The binder covers a patch of a proteophosphoglycan from Alphaproteobacteria, made up of a short helical stretch, neighbouring strands and the loops around them. Nonpolar and charged side chains share this surface.

Target: MHIDRGGVWHYLNSPIGRKELVRLFSTVLRRDDDGDYWLITPAEVGRITVEDAPFLAVEMTVSGNGEEQIVTFRTNMDVLISVNDAHPIRVDINPDTDEPSPYLVMDGNIEALITRAVYYELVTLGHEKDGIFGIWSSGSFFSLGALSAKEAGT

Starting binder, a helical miniprotein of 84 residues: MRERLKRLSEEEREALIDRLIEKHREILQGDLGADDIEEARSIFSVLRELAKLSEDSRRYVLRRLYEEYGDEDAVEFMEDRLSR

In silico complex, binder last:
């Protein structure tokens, strides 16, 4: 089984068309201590390949303001995850292209790739604090990576 | 292992199926290490042999999977895997 960069689940080289089935399998997806992904059911224990991240953060909502702000993502499996110390944002920067790859860290170190459109919305909430560009959520400040001031200002 | 499973009564096989499914649930609730993956593979191997051993055991495995997952398509997927 394989999860592609677009968050589409494939079985036997074909997309799984039933969204309810994919959502059920997403609940038994686990990541081991080496960072490998597994589908674990009573009828199958198999390593799966994940091209980038197994989930996408496809929508963002914001409640509150200032340091009491809460940023909440909705995944492509319709799970709501609020950004907090247990579920932080992690941004990788491609050293060759300087392109950011932002992730939401979910339970079990499973990640959702934050889509480009949602990331640009997120950047509009950004503030500089102690030389770090980031956002407040759930009483903590989360870095949005080394994103340049020109990208944040566009 | 098949020979040991054949010696069990139908009631003993059902109790074994119940314990294996509960143990699998416990594995999913904890941190996943290499020992847990091997245990999950062992549970699958035993459930597969039970499902092949008799129609009554197969029916009981599938009923318990439906009770655990509640989705007919998911149970059909698992049945296909257990039949291999």
């Amino acid at each position: 089984m394989h999860i592609d960069r677009g968050g589409v689940w494939h079985y036997l080289n074909s997309p799984i068309g039933r969204k309810e089935l994919v959502r059920l399998f997403s609940t038994v997806l686990r990541r081991d201590d080496d960072g490998d992904y597994w589908l674990i059911t009573p009828a199958e224990v198999g390593r799966i390949t994940v091209e980038d991240a197994p989930f996408l953060a496809v929508e963002m909502t914001v409640s509150g303001n200032g340091e009491e702000q809460i940023v909440t993502f909705r995944t492509n499996m319709d799970v709501l995850i609020s950004v907090n110390d247990a579920h932080p944002i992690r941004v990788d920067i491609n050293p060759d292209t300087d392109e950011p790859s932002p992730y939401l860290v979910m339970d079990g170190n499973i990640e959702a790739l934050i889509t480009r459109a949602v990331y640009y919305e997120l950047v509009t909430l950004g503030h500089e604090k102690d030389g770090i560009f980031g956002i407040w959520s759930s009483g903590s400040f989360f870095s949005l990576g080394a994103l340049s001031a020109k990208e944040a200002g566009t | 292992m098949r020979e040991r499973l054949k010696r069990l009564s139908e009631e003993e096989r059902e109790a074994l199926i119940d314990r294996l499914i509960e143990k699998h649930r416990e594995i999913l609730q904890g941190d996943l290490g290499a020992d847990d993956i091997e245990e999950a593979r062992s549970i699958f191997s035993v459930l597969r042999e039970l499902a092949k051993l008799s129609e009554d055991s197969r029916r009981y495995v599938l009923r318990r999977l439906y009770e655990e997952y509640g989705d007919e398509d998911a149970v059909e997927f698992m049945e296909d895997r257990l039949s291999r």

Every structure and effect here is computed from a prediction of the interface, not measured. Each design makes substitutions in the template, the best binder so far.

Would ordering Tyr69 to Asn give us a better binder?

Result: No, a worse one is predicted. Tyr69, in the binder's fourth helix, rests against the target's Leu24 and Pro42. With Asn, the model cannot place the binder reliably, perhaps because a short, polar side chain leaves these nonpolar residues uncovered.

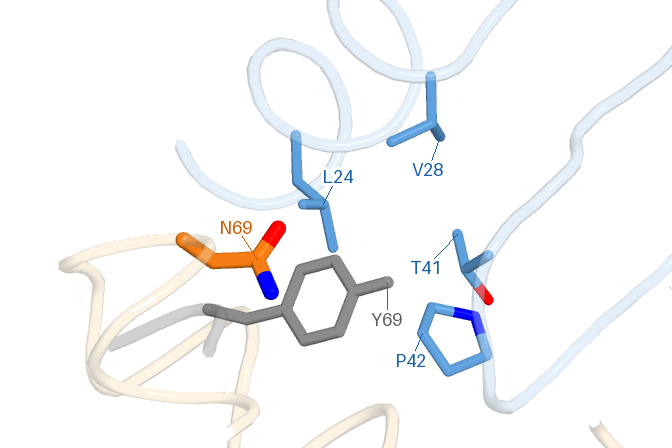
Tyr69 to Asn near target Leu24 and Pro42, with the old side chain gray, the new one orange and target residues blue. The close-ups each come from a single predicted structure, whose polar contacts are dashed; some don't hold up in repeat predictions, and the text doesn't count them.

Is binding gained or reduced with Ile37 to Gln?

Result: Reduced, by prediction. Ile37, in the binder's third helix, touches the target's Trp38. Gln yields no dependable complex, suggesting that an amide is a poor replacement for hydrocarbon beside this ring.

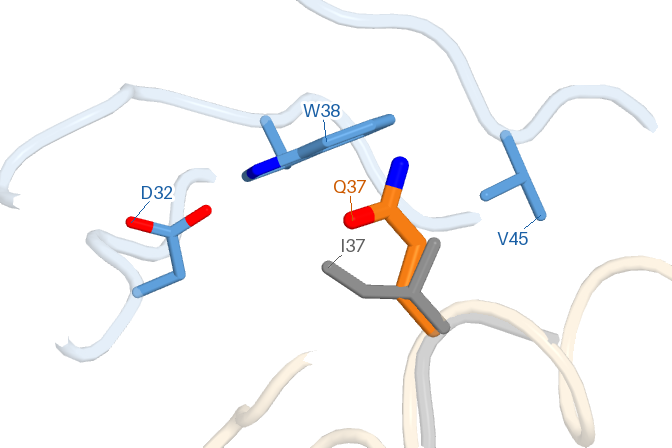
Ile37 to Gln, laid onto the template's pose, near target Asp32, Trp38 and Val45.

Can Leu28 to Met be regarded as beneficial for engaging the target?

Result: Yes, it is predicted to be beneficial. In the binder's second helix, Leu28 contacts the target's Arg30 and Ile40 and hydrogen-bonds to Arg30 through its backbone. Met keeps all this and also reaches target Val28, plausibly because it is longer and more flexible. Although binder Ala40 loses contact with target Val45, this design becomes the template.

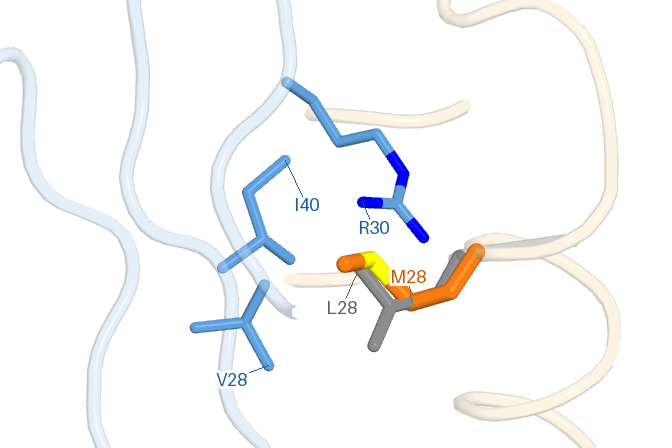
Leu28 to Met near target Val28, Arg30 and Ile40.

Would you expect Asp73 to Glu to loosen the binder's hold?

Result: No, the modelled hold tightens. Both acids, in the binder's fifth helix, form a salt bridge with target Arg18, and Glu also touches target Leu21. Binder Asp71 gains its own bridge to Arg18, and binder Met78 meets target Thr41, so the benefit may come from a wider adjustment. Glu73 is carried forward.

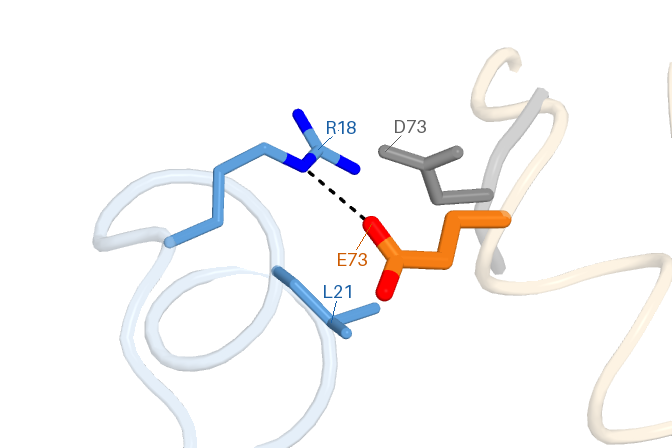
Asp73 to Glu near target Arg18 and Leu21.

Does Asp71 to Ser reduce affinity for the target?

Result: Yes, predicted affinity seems to decrease. Asp71, in a binder loop, pairs with target Arg18, whereas uncharged Ser finds no lasting partner. The missing salt bridge is a likely cause, though other contacts shift too, with binder Phe77 leaving target Tyr11.

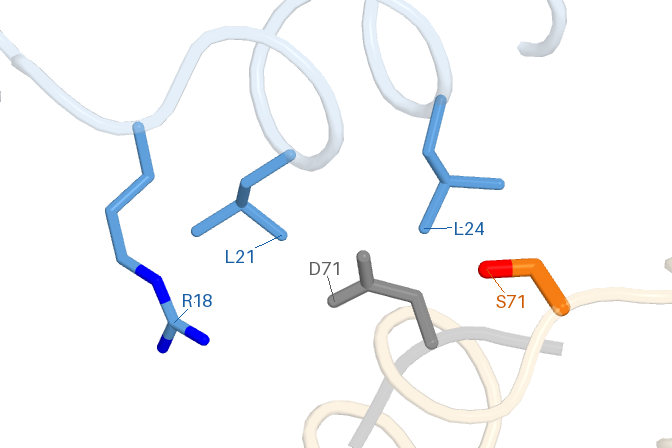
Asp71 to Ser near target Arg18, Leu21 and Leu24.

Would ordering Leu65 to Trp improve on the template?

Result: No, a far worse binder is predicted. Leu65, in the binder's fourth helix, lies against target Pro42. Trp leaves the placement of the binder uncertain, probably because its double ring is too large for that space.

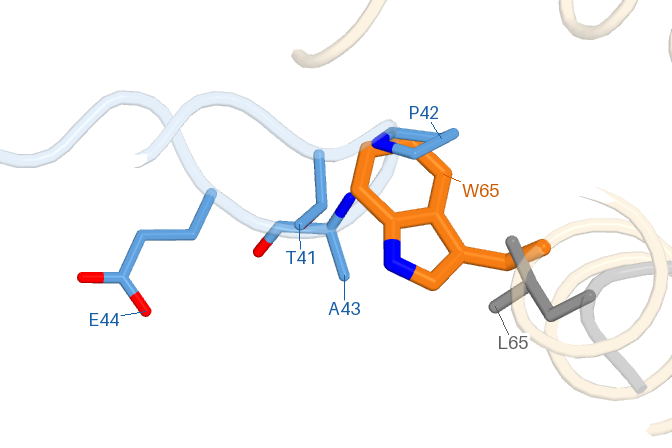
Leu65 to Trp, laid onto the template's pose, near target Thr41, Pro42 and Ala43.

Is binding gained or reduced with His24 to Trp?

Result: Reduced, in the model. His24, in the binder's second helix, lies along the target's Ile40, Thr41 and Pro42. Trp keeps the last two but gives up Ile40, and in this setting it seems to gain nothing in return.

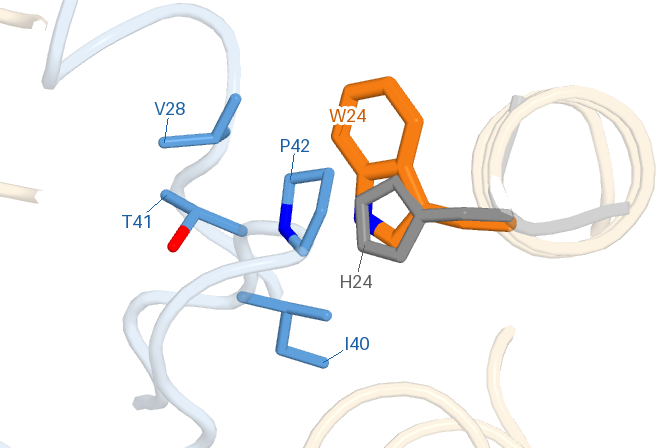
His24 to Trp near target Ile40, Thr41 and Pro42.

Can Phe44 to Ala be regarded as beneficial?

Result: Yes, the prediction favors it. Phe44, in the binder's third helix, covers target Pro42, Ala43 and Glu44, while Ala touches only Ala43. Removing the ring may let the binder settle differently: its Arg48 now hydrogen-bonds to the backbone of target Ala43, and its Leu32 to that of target Asp33. Despite losses elsewhere, including the Asp71 salt bridge, this is the new template.

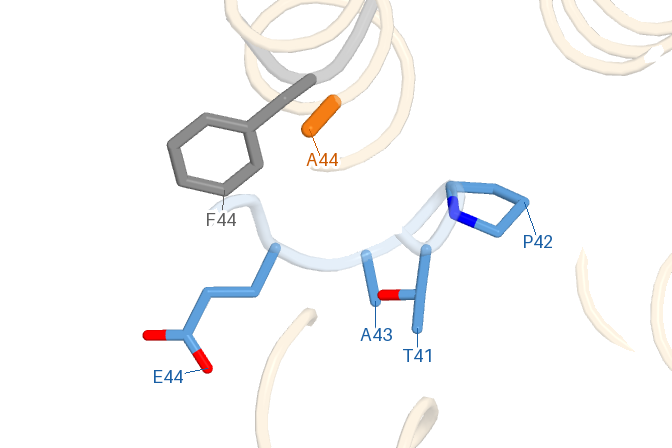
Phe44 to Ala near target Pro42, Ala43 and Glu44.

Would you expect His24 to Tyr, Leu32 to Ile, Ile37 to Trp and Met78 to Leu, made together, to loosen the hold?

Result: No, they are predicted to tighten it. Binder Trp37 spreads across target Arg30, Arg31, Asp32, Trp38, Ile40 and Val45, where Ile reaches only Trp38. Binder Tyr24 keeps the contacts of His and adds a hydrogen bond to the target's Ile40 backbone.

In a binder loop, Ile32 trades contacts with target Asp32, Asp33 and Ile40 for Arg30. Binder Leu78 touches target Thr41 and Ala43 just as Met does, and the Asp71 salt bridge returns. The broad Trp ring is an appealing explanation, but no substitution can take the credit alone. All four enter the template.

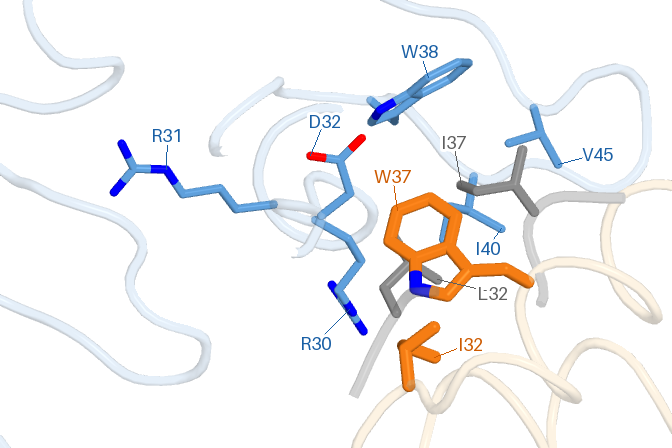
Ile37 to Trp and Leu32 to Ile near target Arg30, Arg31, Asp32, Trp38, Ile40 and Val45.

Does Glu73 to Asp reduce affinity?

Result: No, computed affinity seems steady. In this template the shorter acid both bridges to target Arg18 and touches target Leu21, so the earlier advantage of Glu apparently depends on its surroundings. The template keeps Glu.

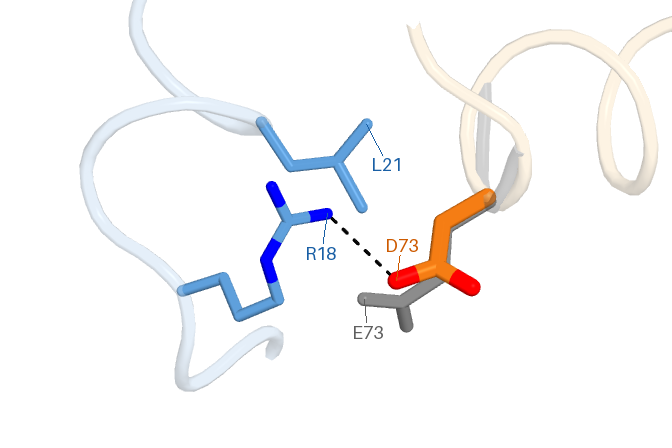
Glu73 to Asp near target Arg18 and Leu21.

Would ordering Phe77 to Met give us a better binder?

Result: No, a roughly equivalent one is predicted. Phe77, in the binder's fifth helix, contacts target Met1, Tyr11 and Phe25. Met retains both aromatic partners, suggesting that nonpolar bulk is enough here. Phe stays.

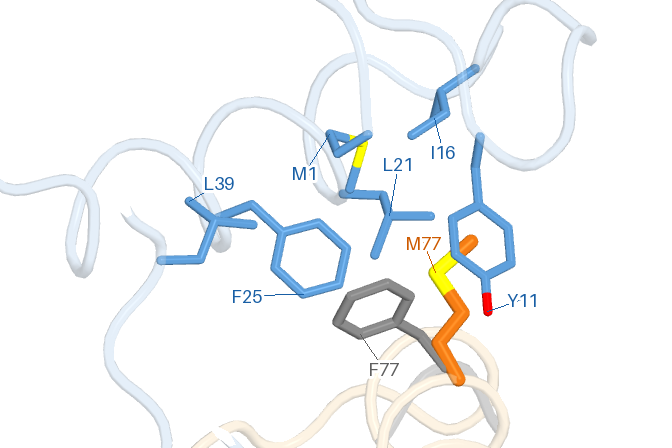
Phe77 to Met near target Met1, Tyr11 and Phe25.

Is binding gained or reduced with Met28 to Val, Arg41 to Ile, Ala44 to Trp and Leu65 to Ile together?

Result: Sharply reduced, by prediction. In the template, these binder positions touch, in order, the target's Val28, Arg30 and Ile40 patch, its Val45, its Glu44 and its Pro42. The new design has no reliable bound arrangement. Val may fall short and Trp may crowd the target's loop, but the four effects cannot be separated.

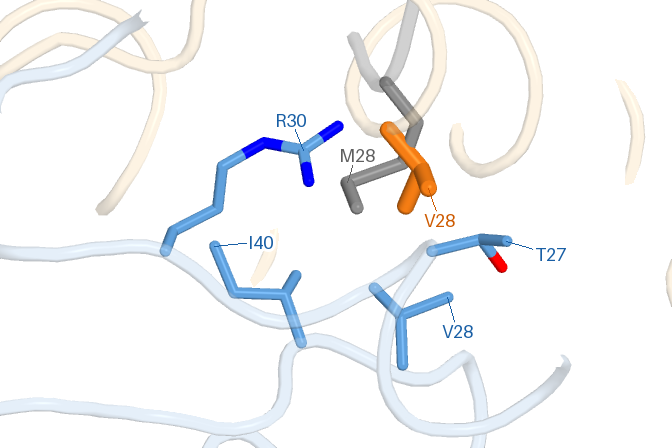
Met28 to Val, laid onto the template's pose, near target Val28, Arg30 and Ile40.

Can Ile32 to Ala, Ala44 to Phe, Glu73 to Asp and Ala74 to Phe be regarded as beneficial in combination?

Result: No, they are predicted to be highly detrimental. Binder Ala32 loses target Arg30, while Asp73 keeps its salt bridge. Binder Ala74 only grazes target Leu21 and Leu24, but Phe presses on both and on Phe25. Binder Phe44 again covers target Pro42 to Glu44, and the hydrogen bond from binder Arg48 disappears. The earlier single substitutions make Phe44 a likelier culprit than Asp73, though positions 32 and 74 may share the blame.

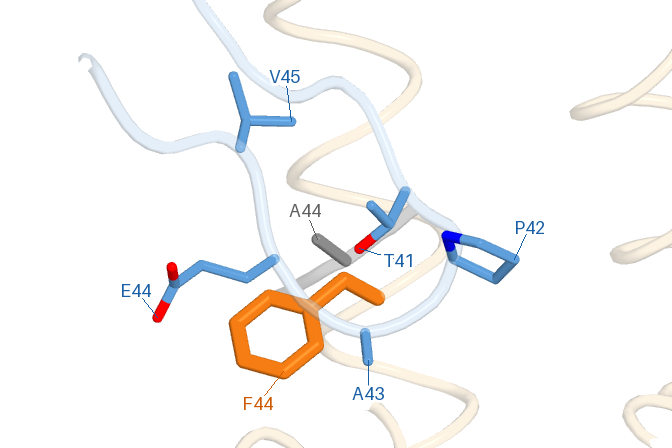
Ala44 to Phe near target Pro42, Ala43 and Glu44.

Would you expect Arg48 to Tyr to loosen the hold?

Result: Yes, the predicted hold loosens greatly. Arg48, in the binder's third helix, hydrogen-bonds to the backbone of target Ala43. With Tyr, no convincing complex emerges; a rigid ring presumably cannot reproduce the reach of flexible Arg.

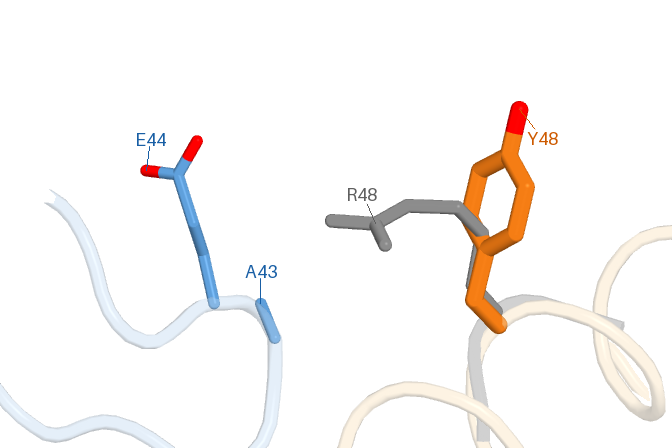
Arg48 to Tyr, laid onto the template's pose, near target Ala43 and Glu44.

Does Leu78 to Met reduce affinity?

Result: No, modelled affinity seems steady. From the binder's fifth helix, either nonpolar side chain covers target Thr41 and Ala43. Leu stays, though this reversal suggests it contributes little to the earlier combined gain.

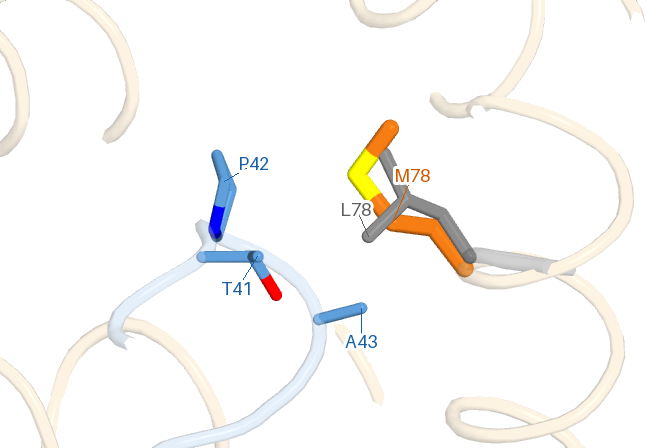
Leu78 to Met near target Thr41, Pro42 and Ala43.

Would ordering Glu73 to Tyr improve on the template?

Result: No, a much worse binder is predicted. Tyr still touches target Arg18 but loses both the salt bridge and target Leu21. Since either acid serves here, negative charge is probably what matters, although the ring's bulk may also hurt.

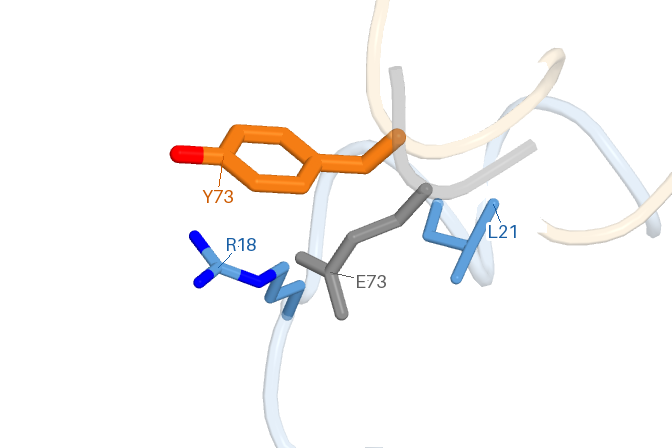
Glu73 to Tyr near target Arg18 and Leu21.

Is binding gained or reduced with Tyr24 to Trp?

Result: Neither; it is essentially unchanged in the prediction. Trp exchanges packing against target Ile40 for target Val28, while keeping Thr41, Pro42 and the hydrogen bond to the Ile40 backbone. That bond and the Val28 contact, both absent in the earlier Trp24 design, may explain why Trp is tolerated now. Tyr stays.

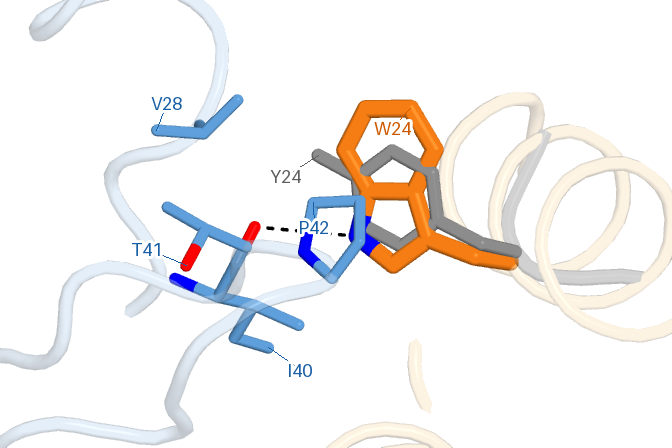
Tyr24 to Trp near target Val28, Ile40, Thr41 and Pro42.

The best design overall carries Tyr24, Met28, Ile32, Trp37, Ala44, Glu73 and Leu78. It is predicted to bind far better than the starting binder, with a confidently modelled interface.

Final binder: MRERLKRLSEEEREALIDRLIEKYREIMQGDIGADDWEEARSIASVLRELAKLSEDSRRYVLRRLYEEYGDEEAVEFLEDRLSR

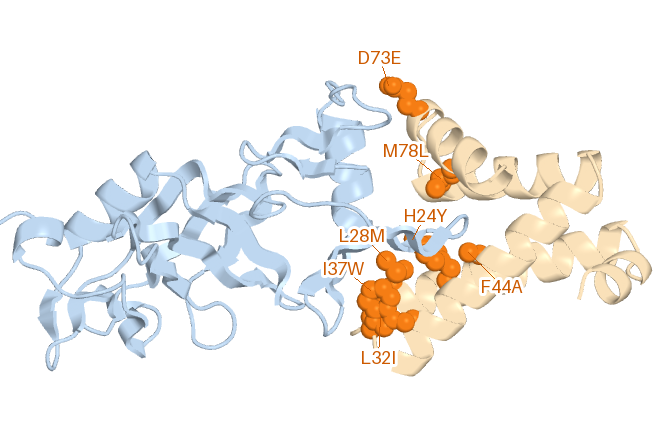
The whole final complex, with the target pale blue, the binder pale orange and side chains that differ from the start as orange spheres.

What, then, does this target want from a binder? Along its strands, the predictions favor broad nonpolar cover, with Met at binder position 28, Trp at 37 and a ring at 24 that can hydrogen-bond to the target's Ile40 backbone, though the last two are supported mainly as part of a group. Around the target's Pro42 and Ala43, they favor binder Leu65 and Tyr69, a small residue at 44 and Arg48 reaching the backbone. Target Arg18 is best met by acids at binder positions 71 and 73, while 77 accepts Phe or Met and 78 accepts Leu or Met.

The predictions disfavor amides at binder positions 37 and 69, large rings at 44, 48 and 65, and the loss of either acid. Extra contacts alone do not promise a better design: near the target's loop, removing a ring is what the model prefers.